The target is an Arc family DNA-binding protein from the Terrabacteria group, and the sequence used may be a single domain of it. The site on it combines a charged helical surface, a neighbouring hydrophobic patch and a proline-containing loop.

Target sequence: MPPTIPAMNDRHQTKPYPLRVDGELRQRLEDAAKSAGRSLNSEISDRLERSFFDNSFSYLMDNRISEYERLREKSQSILKLMNELQSEAHEMRDTTSPAELKQIELIQQELSFLHQERSLIYKLLETISDGFNTVLNLGYSENVIVPLPGHDETPTPHSGGSSKNRKVK

Starting design, a 69-residue minibinder with three helices: MTQKEFNDRAFVLFQDVLAEARAQGLELSRRQMRSIFYDVYFDLRNALAAGEPEPPEESRRRAIERVRR

Predicted complex (target, then binder):
């Protein structure tokens, strides 16, 4: 009787699956893996995983990414302007000139407005971050993406009445 | 780690990789940023499955090089 093979690890896929890949596709994958500096198996696994991000899911993600980046870029622009204004006011810090004192006052008023504008942008960025969460969770519930391995606290169990403490299957 | 915590971590790593790509002078299209997000998501999931707290440094470079090509 052959000995019983002990279980490897509950967090790893240890059983291979044989897959035939024609020579042209195989070569394209090998070239891509070489360019990425990783093994052929890693390259293939990545591409298979990414294939579950279908066009509809990718569209939702693209929209979230674009709006997040637009807001972040605007926040960075405002910060750059605030730094320039702060430097201008600092250059006049020791002035007794009534004109320069007025200019400092106007700079402080503008800084206050810019601070308020950045605060609003931060609140919008939080909303978009929650939107990322929503898109990912939709992907999980539609089996487009795989939940975190070994975690069993998903808010809505997948159908089928599985054990709530199972490892991800 | 909860699924929300994982999602939030993936988003933070995505921001970090975008910042690194921009520091290298890349102008990223929407599609390139999506590619980076998918790489970050996949790499973080695999790192946590292997018991590591974060993906290796090379993972960031790989994600950026994929979109540079």
């Amino acid at each position: 009787m052959p000995p019983t093979i002990p279980a490897m690890n509950d967090r790893h896929q240890t059983k291979p699956y044989p897959l035939r890949v024609d020579g042209e596709l195989r070569q394209r994958l090998e070239d891509a893996a070489k360019s990425a500096g990783r093994s052929l198996n890693s390259e293939i696994s990545d591409r298979l995983e990414r294939s579950f991000f279908d066009n509809s899911f990718s569209y939702l993600m693209d929209n979230r990414i674009s709006e997040y980046e637009r807001l972040r870029e605007k926040s960075q622009s405002i910060l750059k302007l605030m730094n320039e204004l702060q430097s201008e006011a600092h250059e006049m810090r020791d002035t007794t000139s009534p004109a320069e004192l007025k200019q400092i006052e106007l700079i402080q008023q503008e800084l206050s407005f810019l601070h308020q504008e950045r605060s609003l942008i931060y609140k919008l960025l939080e909303t978009i971050s929650d939107g990322f969460n929503t898109v990912l969770n939709l992907g999980y519930s539609e089996n487009v993406i795989v939940p975190l391995p070994g975690h069993d606290e998903t808010p809505t169990p997948h159908s089928g009445g599985s054990s709530k403490n199972r490892k991800v299957k | 780690m909860t699924q929300k915590e994982f999602n939030d971590r993936a988003f933070v790593l995505f921001q970090d990789v975008l910042a690194e790509a921009r520091a290298q002078g890349l102008e990223l299209s929407r599609r390139q940023m999506r590619s980076i997000f998918y790489d970050v998501y996949f790499d973080l999931r695999n790192a946590l499955a292997a018991g590591e707290p974060e993906p290796p440094e090379e993972s960031r470079r790989r994600a950026i090089e994929r979109v540079r090509r």

On the target, the charged surface included R38, E49, R50, D62 and E69, the patch included I65, Y68, F132 and L136, and the loop stretch ran from I145 to H151. In each round, a script made substitutions in the best design so far, called the template. All structures and outcomes here were computed rather than measured, so even the plausible ones remain predictions.

## Round 1: R22->K

Predicted affinity was lower with R22->K, in the binder's first helix. The arginine had formed a salt bridge with target E69 while lying near the like-charged target R72. Lysine keeps the charge, so arginine's longer reach or broader hydrogen-bonding group may have mattered, but the variant could not be placed reliably enough to check.

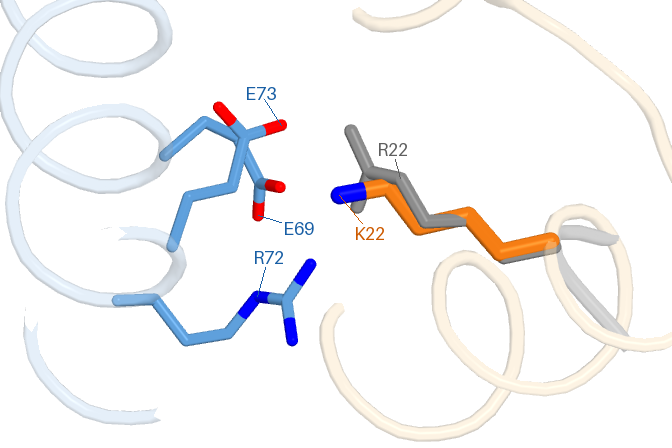
R22->K is shown laid onto the earlier design's pose, with the old side chain gray, the new one orange, and target E69, R72 and E73 blue. These views use one predicted model apiece and draw its polar contacts as dashes; the discussion ignores those that don't recur across predictions.

## Round 2: Y41->M

The second-helix substitution Y41->M was predicted to be roughly harmless, and the template stayed as it was. The tyrosine had rested against target L136 and Y140 and hydrogen-bonded to the backbone of target V146. Methionine might supply similar hydrophobic bulk, although its position in the complex was uncertain.

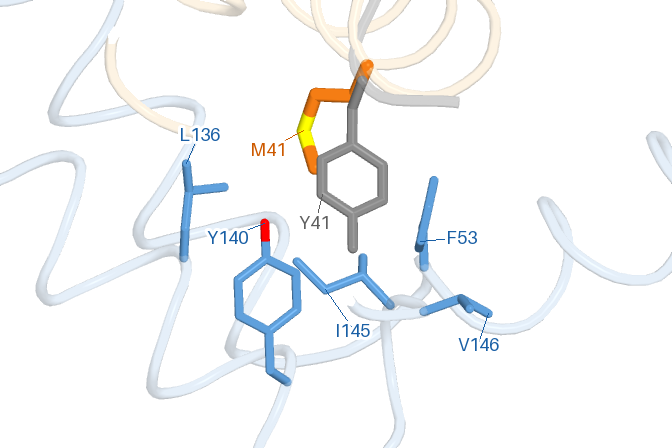
Y41->M is shown with target F53, L136, Y140, I145 and V146.

## Round 3: D39->E and F42->R

Together, D39->E and F42->R in the second helix were disfavored by the calculation. Binder D39 had formed a salt bridge with target R50, and binder F42 had lain against target E49. A longer acid could have upset the bridge, or the new arginine could have been repelled by R50. With no dependable model of the variant, neither substitution could be singled out.

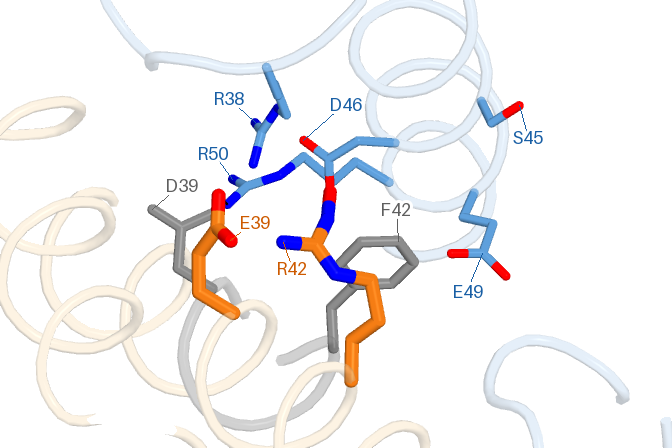
D39->E and F42->R appear with target R38, D46, E49 and R50.

## Round 4: R22->E and R30->H

The modelled interaction got weaker with R22->E and R30->H. Binder R22 had paired with target E69, so a glutamate there would plausibly turn attraction into repulsion. Binder R30, in the second helix, had touched target D62 and S66. The new contacts were unresolved, as was each substitution's share of the loss.

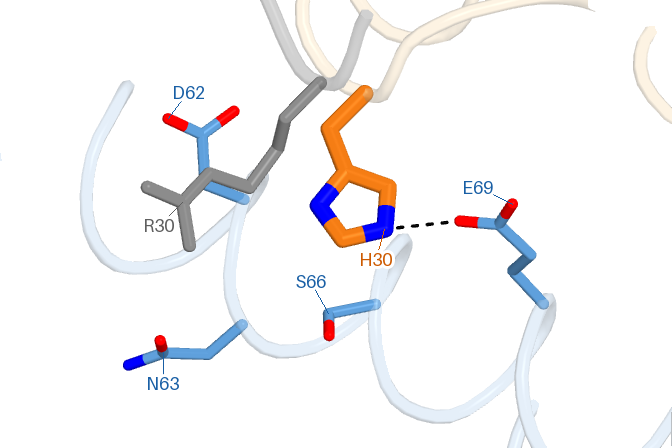
R30->H is drawn beside target D62, N63, S66 and E69.

## Round 5: M33->V

M33->V, in the second helix, was expected to hurt binding. The methionine had reached target I65 and E69. Valine is shorter and less comfortable in a helix, so it may have left a gap, though the calculation gave no trustworthy arrangement for this variant.

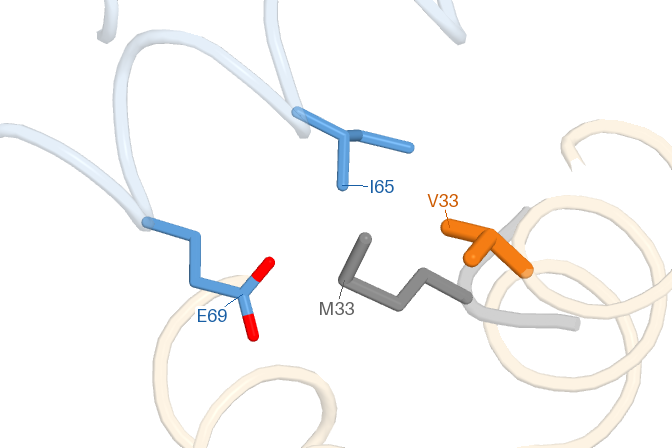
M33->V is shown with target I65 and E69.

## Round 6: F42->M

With F42->M alone, predicted affinity was lower. The binder's phenylalanine had leaned on target E49, and where the methionine went was unclear. Both are hydrophobic, which suggested that the flat, rigid ring offered something a flexible chain did not.

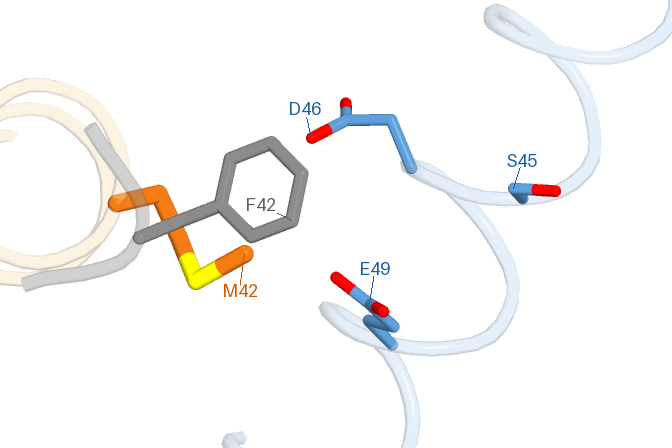
F42->M appears beside target S45, D46 and E49.

## Round 7: R34->N

The calculation disfavored R34->N, in the second helix. The arginine had lain along target S58 and D62 and formed a salt bridge with the latter. Asparagine is short and neutral, so loss of that charge pair was a likely cause, although the variant's own contacts could not be established.

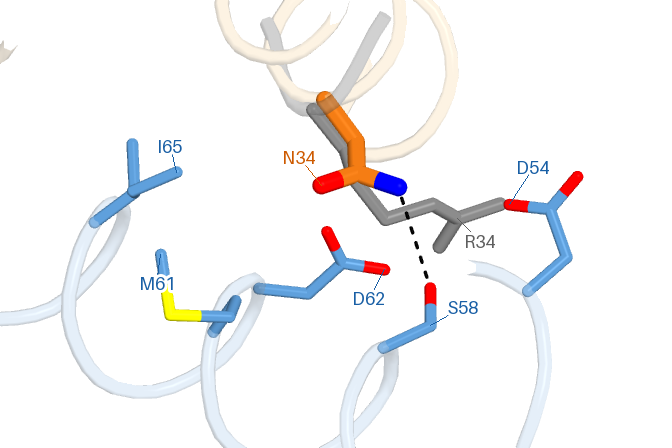
R34->N is drawn with target D54, S58, M61, D62 and I65.

## Round 8: Q3->F

Q3->F, at the start of the first helix, was predicted to be harmful. The glutamine had nestled against target Y140, P147 and L148, hydrogen-bonding to Y140 and to the backbone of L148. No reliable placement emerged for the variant, but a phenylalanine side chain cannot make those bonds, which may have helped anchor this end of the binder.

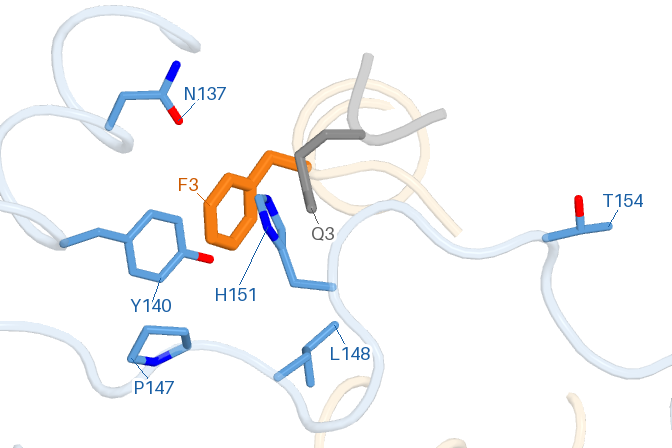
Q3->F is shown among target N137, Y140, P147, L148 and H151.

## Round 9: T2->L

Predicted affinity was about the same after T2->L, which was not carried forward. In the binder's opening loop, the threonine had only grazed target L148 and H151, and the leucine only grazed target E153. A position so peripheral probably had little to gain from added hydrophobic surface.

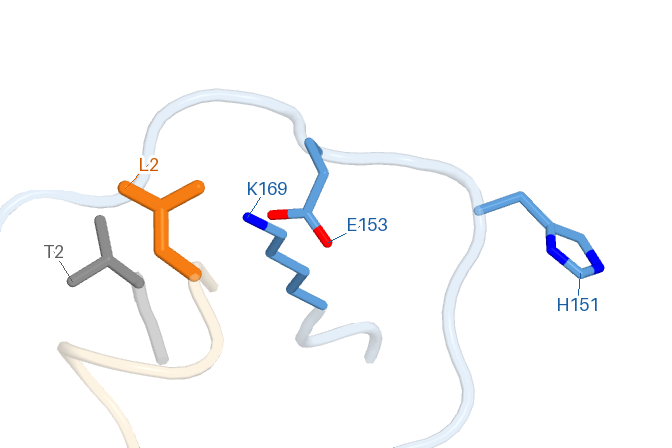
T2->L appears with target H151, E153 and K169.

## Round 10: Y38->Q

Y38->Q weakened the modelled interaction, leaving the starting design as the template. From the middle of the second helix, the tyrosine had pressed against target R50 and F53. An aromatic ring suits both an arginine and another ring, and glutamine probably could not replace that broad surface. Its own position was not well defined.

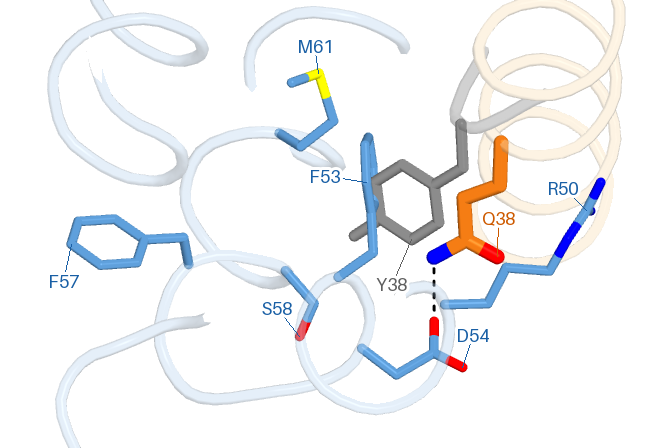
Y38->Q is drawn with target R50, F53, D54 and F57.

## Round 11: R62->A

Predicted affinity was higher with R62->A, in the third helix, and this variant became the template. The arginine had touched target A36 but also brought its positive charge close to target R38. Alanine kept the A36 contact without the charge, so relief of repulsion was a reasonable explanation. Elsewhere, binder S59 gained a hydrogen bond to the backbone of target A36, and binder Y41 came against target I145.

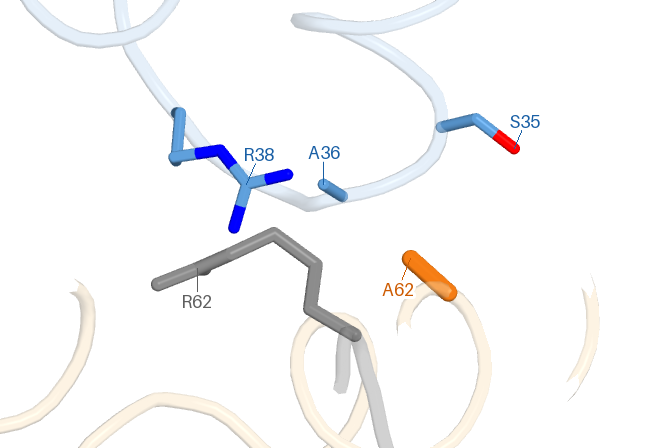
R62->A is shown beside target S35, A36 and R38.

## Round 12: R30->T

The modelled interaction got much stronger with R30->T, which joined R62->A in the template. In the previous template, the arginine had touched and hydrogen-bonded to target S66. Threonine kept a hydrogen bond to S66 and also fitted against target D62 and I65. Its compact, branched side chain may have let this end of the second helix sit snugly at the edge of the hydrophobic patch.

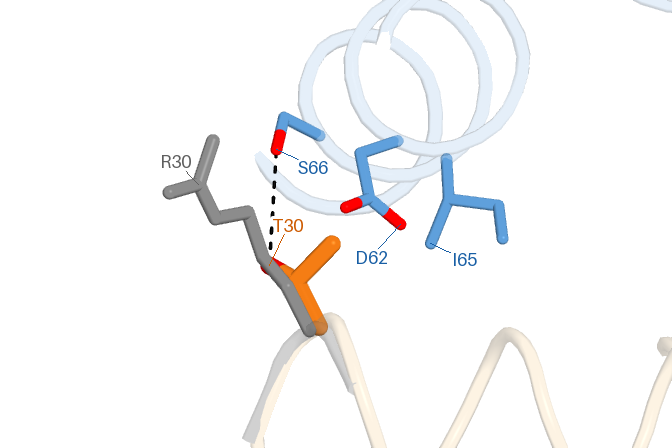
R30->T appears with target D62, I65 and S66.

## Round 13: F42->Y

F42->Y was strongly disfavored by the calculation. In the current template, the phenylalanine lay among target D46, E49, R50 and F53. The tyrosine instead contacted target V146 and hydrogen-bonded to its backbone. Salt bridges from binder D43 to target R38 and from binder R45 to target E49 disappeared, as did a like-charge approach between binder D43 and target D46. The added hydroxyl apparently drew or forced the ring from its seat, at a cost the new hydrogen bond did not repay.

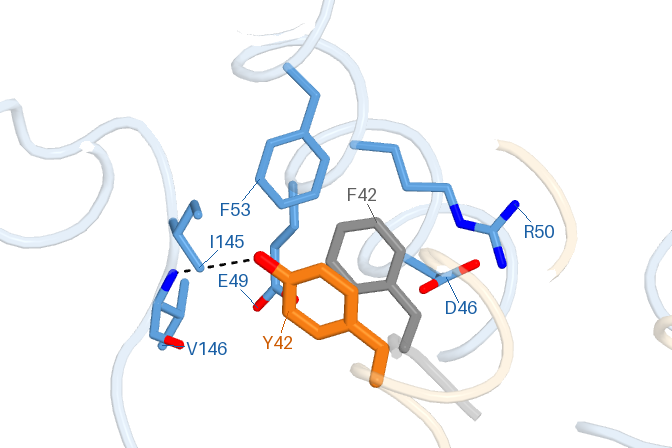
F42->Y is drawn among target D46, E49, R50, F53 and V146.

## Round 14: F42->N and E58->W

Combining F42->N with E58->W made predicted affinity far lower. The asparagine merely brushed target D46 and E49, where the ring had been well seated. In the third helix, binder E58 had touched target A36, whereas the tryptophan found no lasting partner.

The binder also shifted. Its R45 gained contact with target V146, but its F11, R34 and Y41 lost target I128, M61 and I145, respectively. Losing the ring fitted the earlier results at position 42, though the tryptophan may have contributed too.

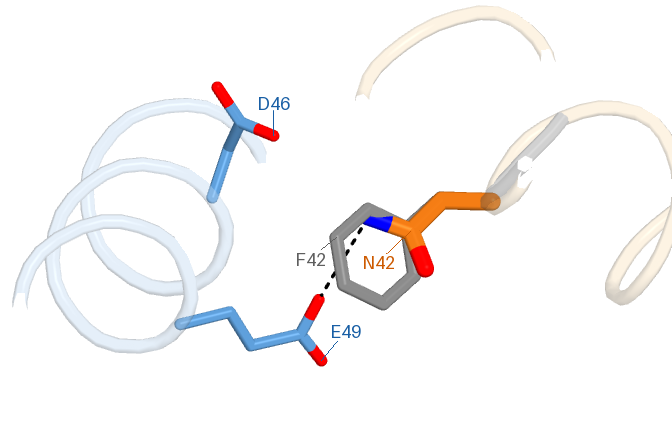
F42->N is shown with target D46 and E49, the old binder laid onto the new pose.

## Round 15: F14->W and S35->Q

The pair F14->W and S35->Q was predicted to be helpful, and both entered the template. In the first helix, binder F14 had rested on target F132, and the larger tryptophan spanned target I65, Y68 and F132. In the second helix, binder S35 had skimmed target R50, and the glutamine skimmed R50 and D54.

Binder D8 gained a hydrogen bond to target S129, binder R34 a salt bridge with target D54, and binder Y38 exchanged contact with target F57 for R50. Binder Y41 lost its hydrogen bond to the backbone of target V146, and binder F42 lost touch with target F53. Fuller coverage of the hydrophobic patch was a plausible reason for the gain, but neither substitution was tested alone.

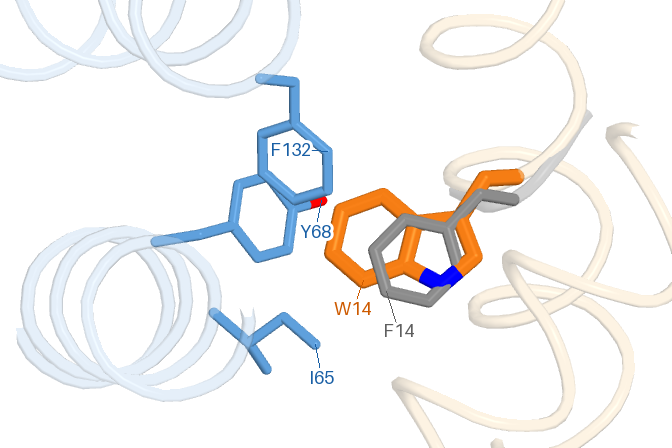
F14->W appears with target I65, Y68 and F132.

## Round 16: T30->V

T30->V left the modelled interaction essentially unchanged, and the template kept its threonine. Both side chains sat against target D62 and I65, and the variant added a hydrogen bond from the backbone of binder M1 to target H151. Valine has nearly the shape of threonine without the hydroxyl, suggesting that shape mattered more here than hydrogen bonding.

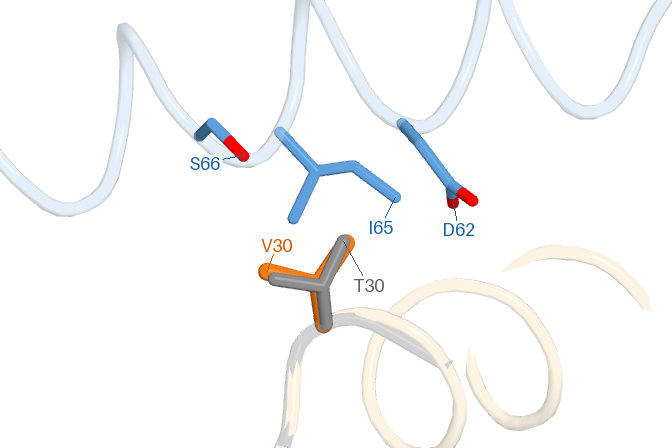
T30->V is drawn beside target D62, I65 and S66.

## Round 17: T30->P

T30->P was expected to hurt binding severely and was not kept. The threonine had contacted target D62 and I65, while the proline variant could not be positioned with any assurance. Proline is also compact, but it restricts the backbone and lacks an amide hydrogen, so it may have disturbed the start of the second helix or its fit to the target.

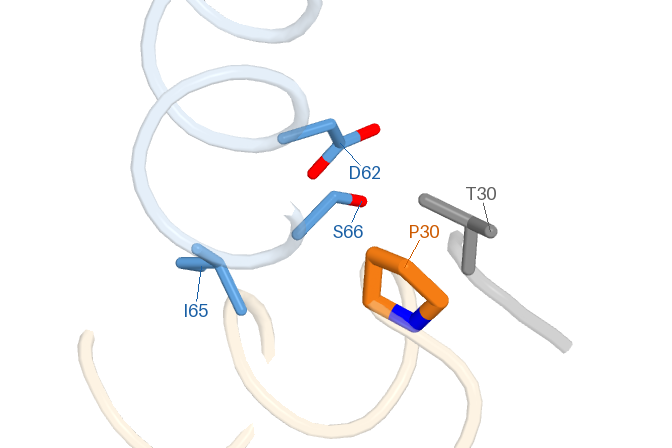
T30->P is shown beside target D62, I65 and S66.

## The resulting design

The best design came from round 15 and carried F14->W, R30->T, S35->Q and R62->A. Its predicted affinity was far higher than that of the starting design, and its interface was modelled with confidence.

Final sequence: MTQKEFNDRAFVLWQDVLAEARAQGLELSTRQMRQIFYDVYFDLRNALAAGEPEPPEESRRAAIERVRR

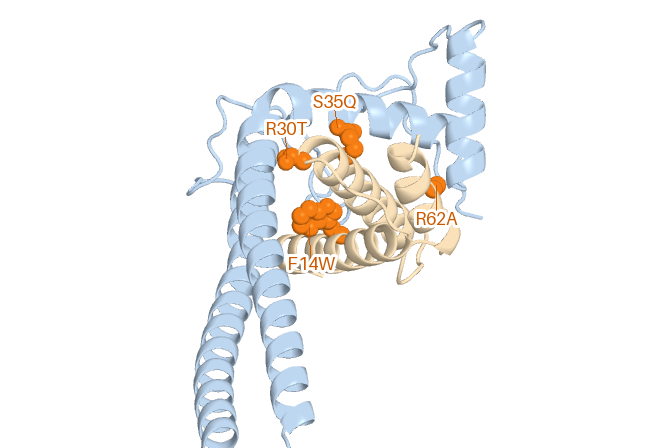
The whole final complex is shown with the target pale blue, the binder pale orange, and the side chains that differ from the start as orange spheres.

## What the predictions favored

The predictions favored large nonpolar side chains over the target's hydrophobic patch. Binder F11, W14, M33 and F37 together covered target I65, Y68, F132 and L136, and shortening M33 to valine was disfavored. At the edge of that patch, binder position 30 did best with a small branched residue, threonine or valine. Further along the second helix, the calculation preferred tyrosine to glutamine at 38 and phenylalanine to every alternative tried at 42, whereas position 41 appeared to tolerate methionine.

Around this core, the favored design matched the target's polar groups. Binder Q3 hydrogen-bonded to target Y140 and the loop backbone, binder R22 paired with target E69, binder R34 with target D54 and D62, and binder D39 with target R50. Near target R38, a small neutral residue at binder position 62 was preferred to arginine. The predictions thus argued against a positive charge at 62, proline at 30, giving up the glutamine at 3 or the arginines at 22 and 34, and altering the ring at 42, even by a single hydroxyl.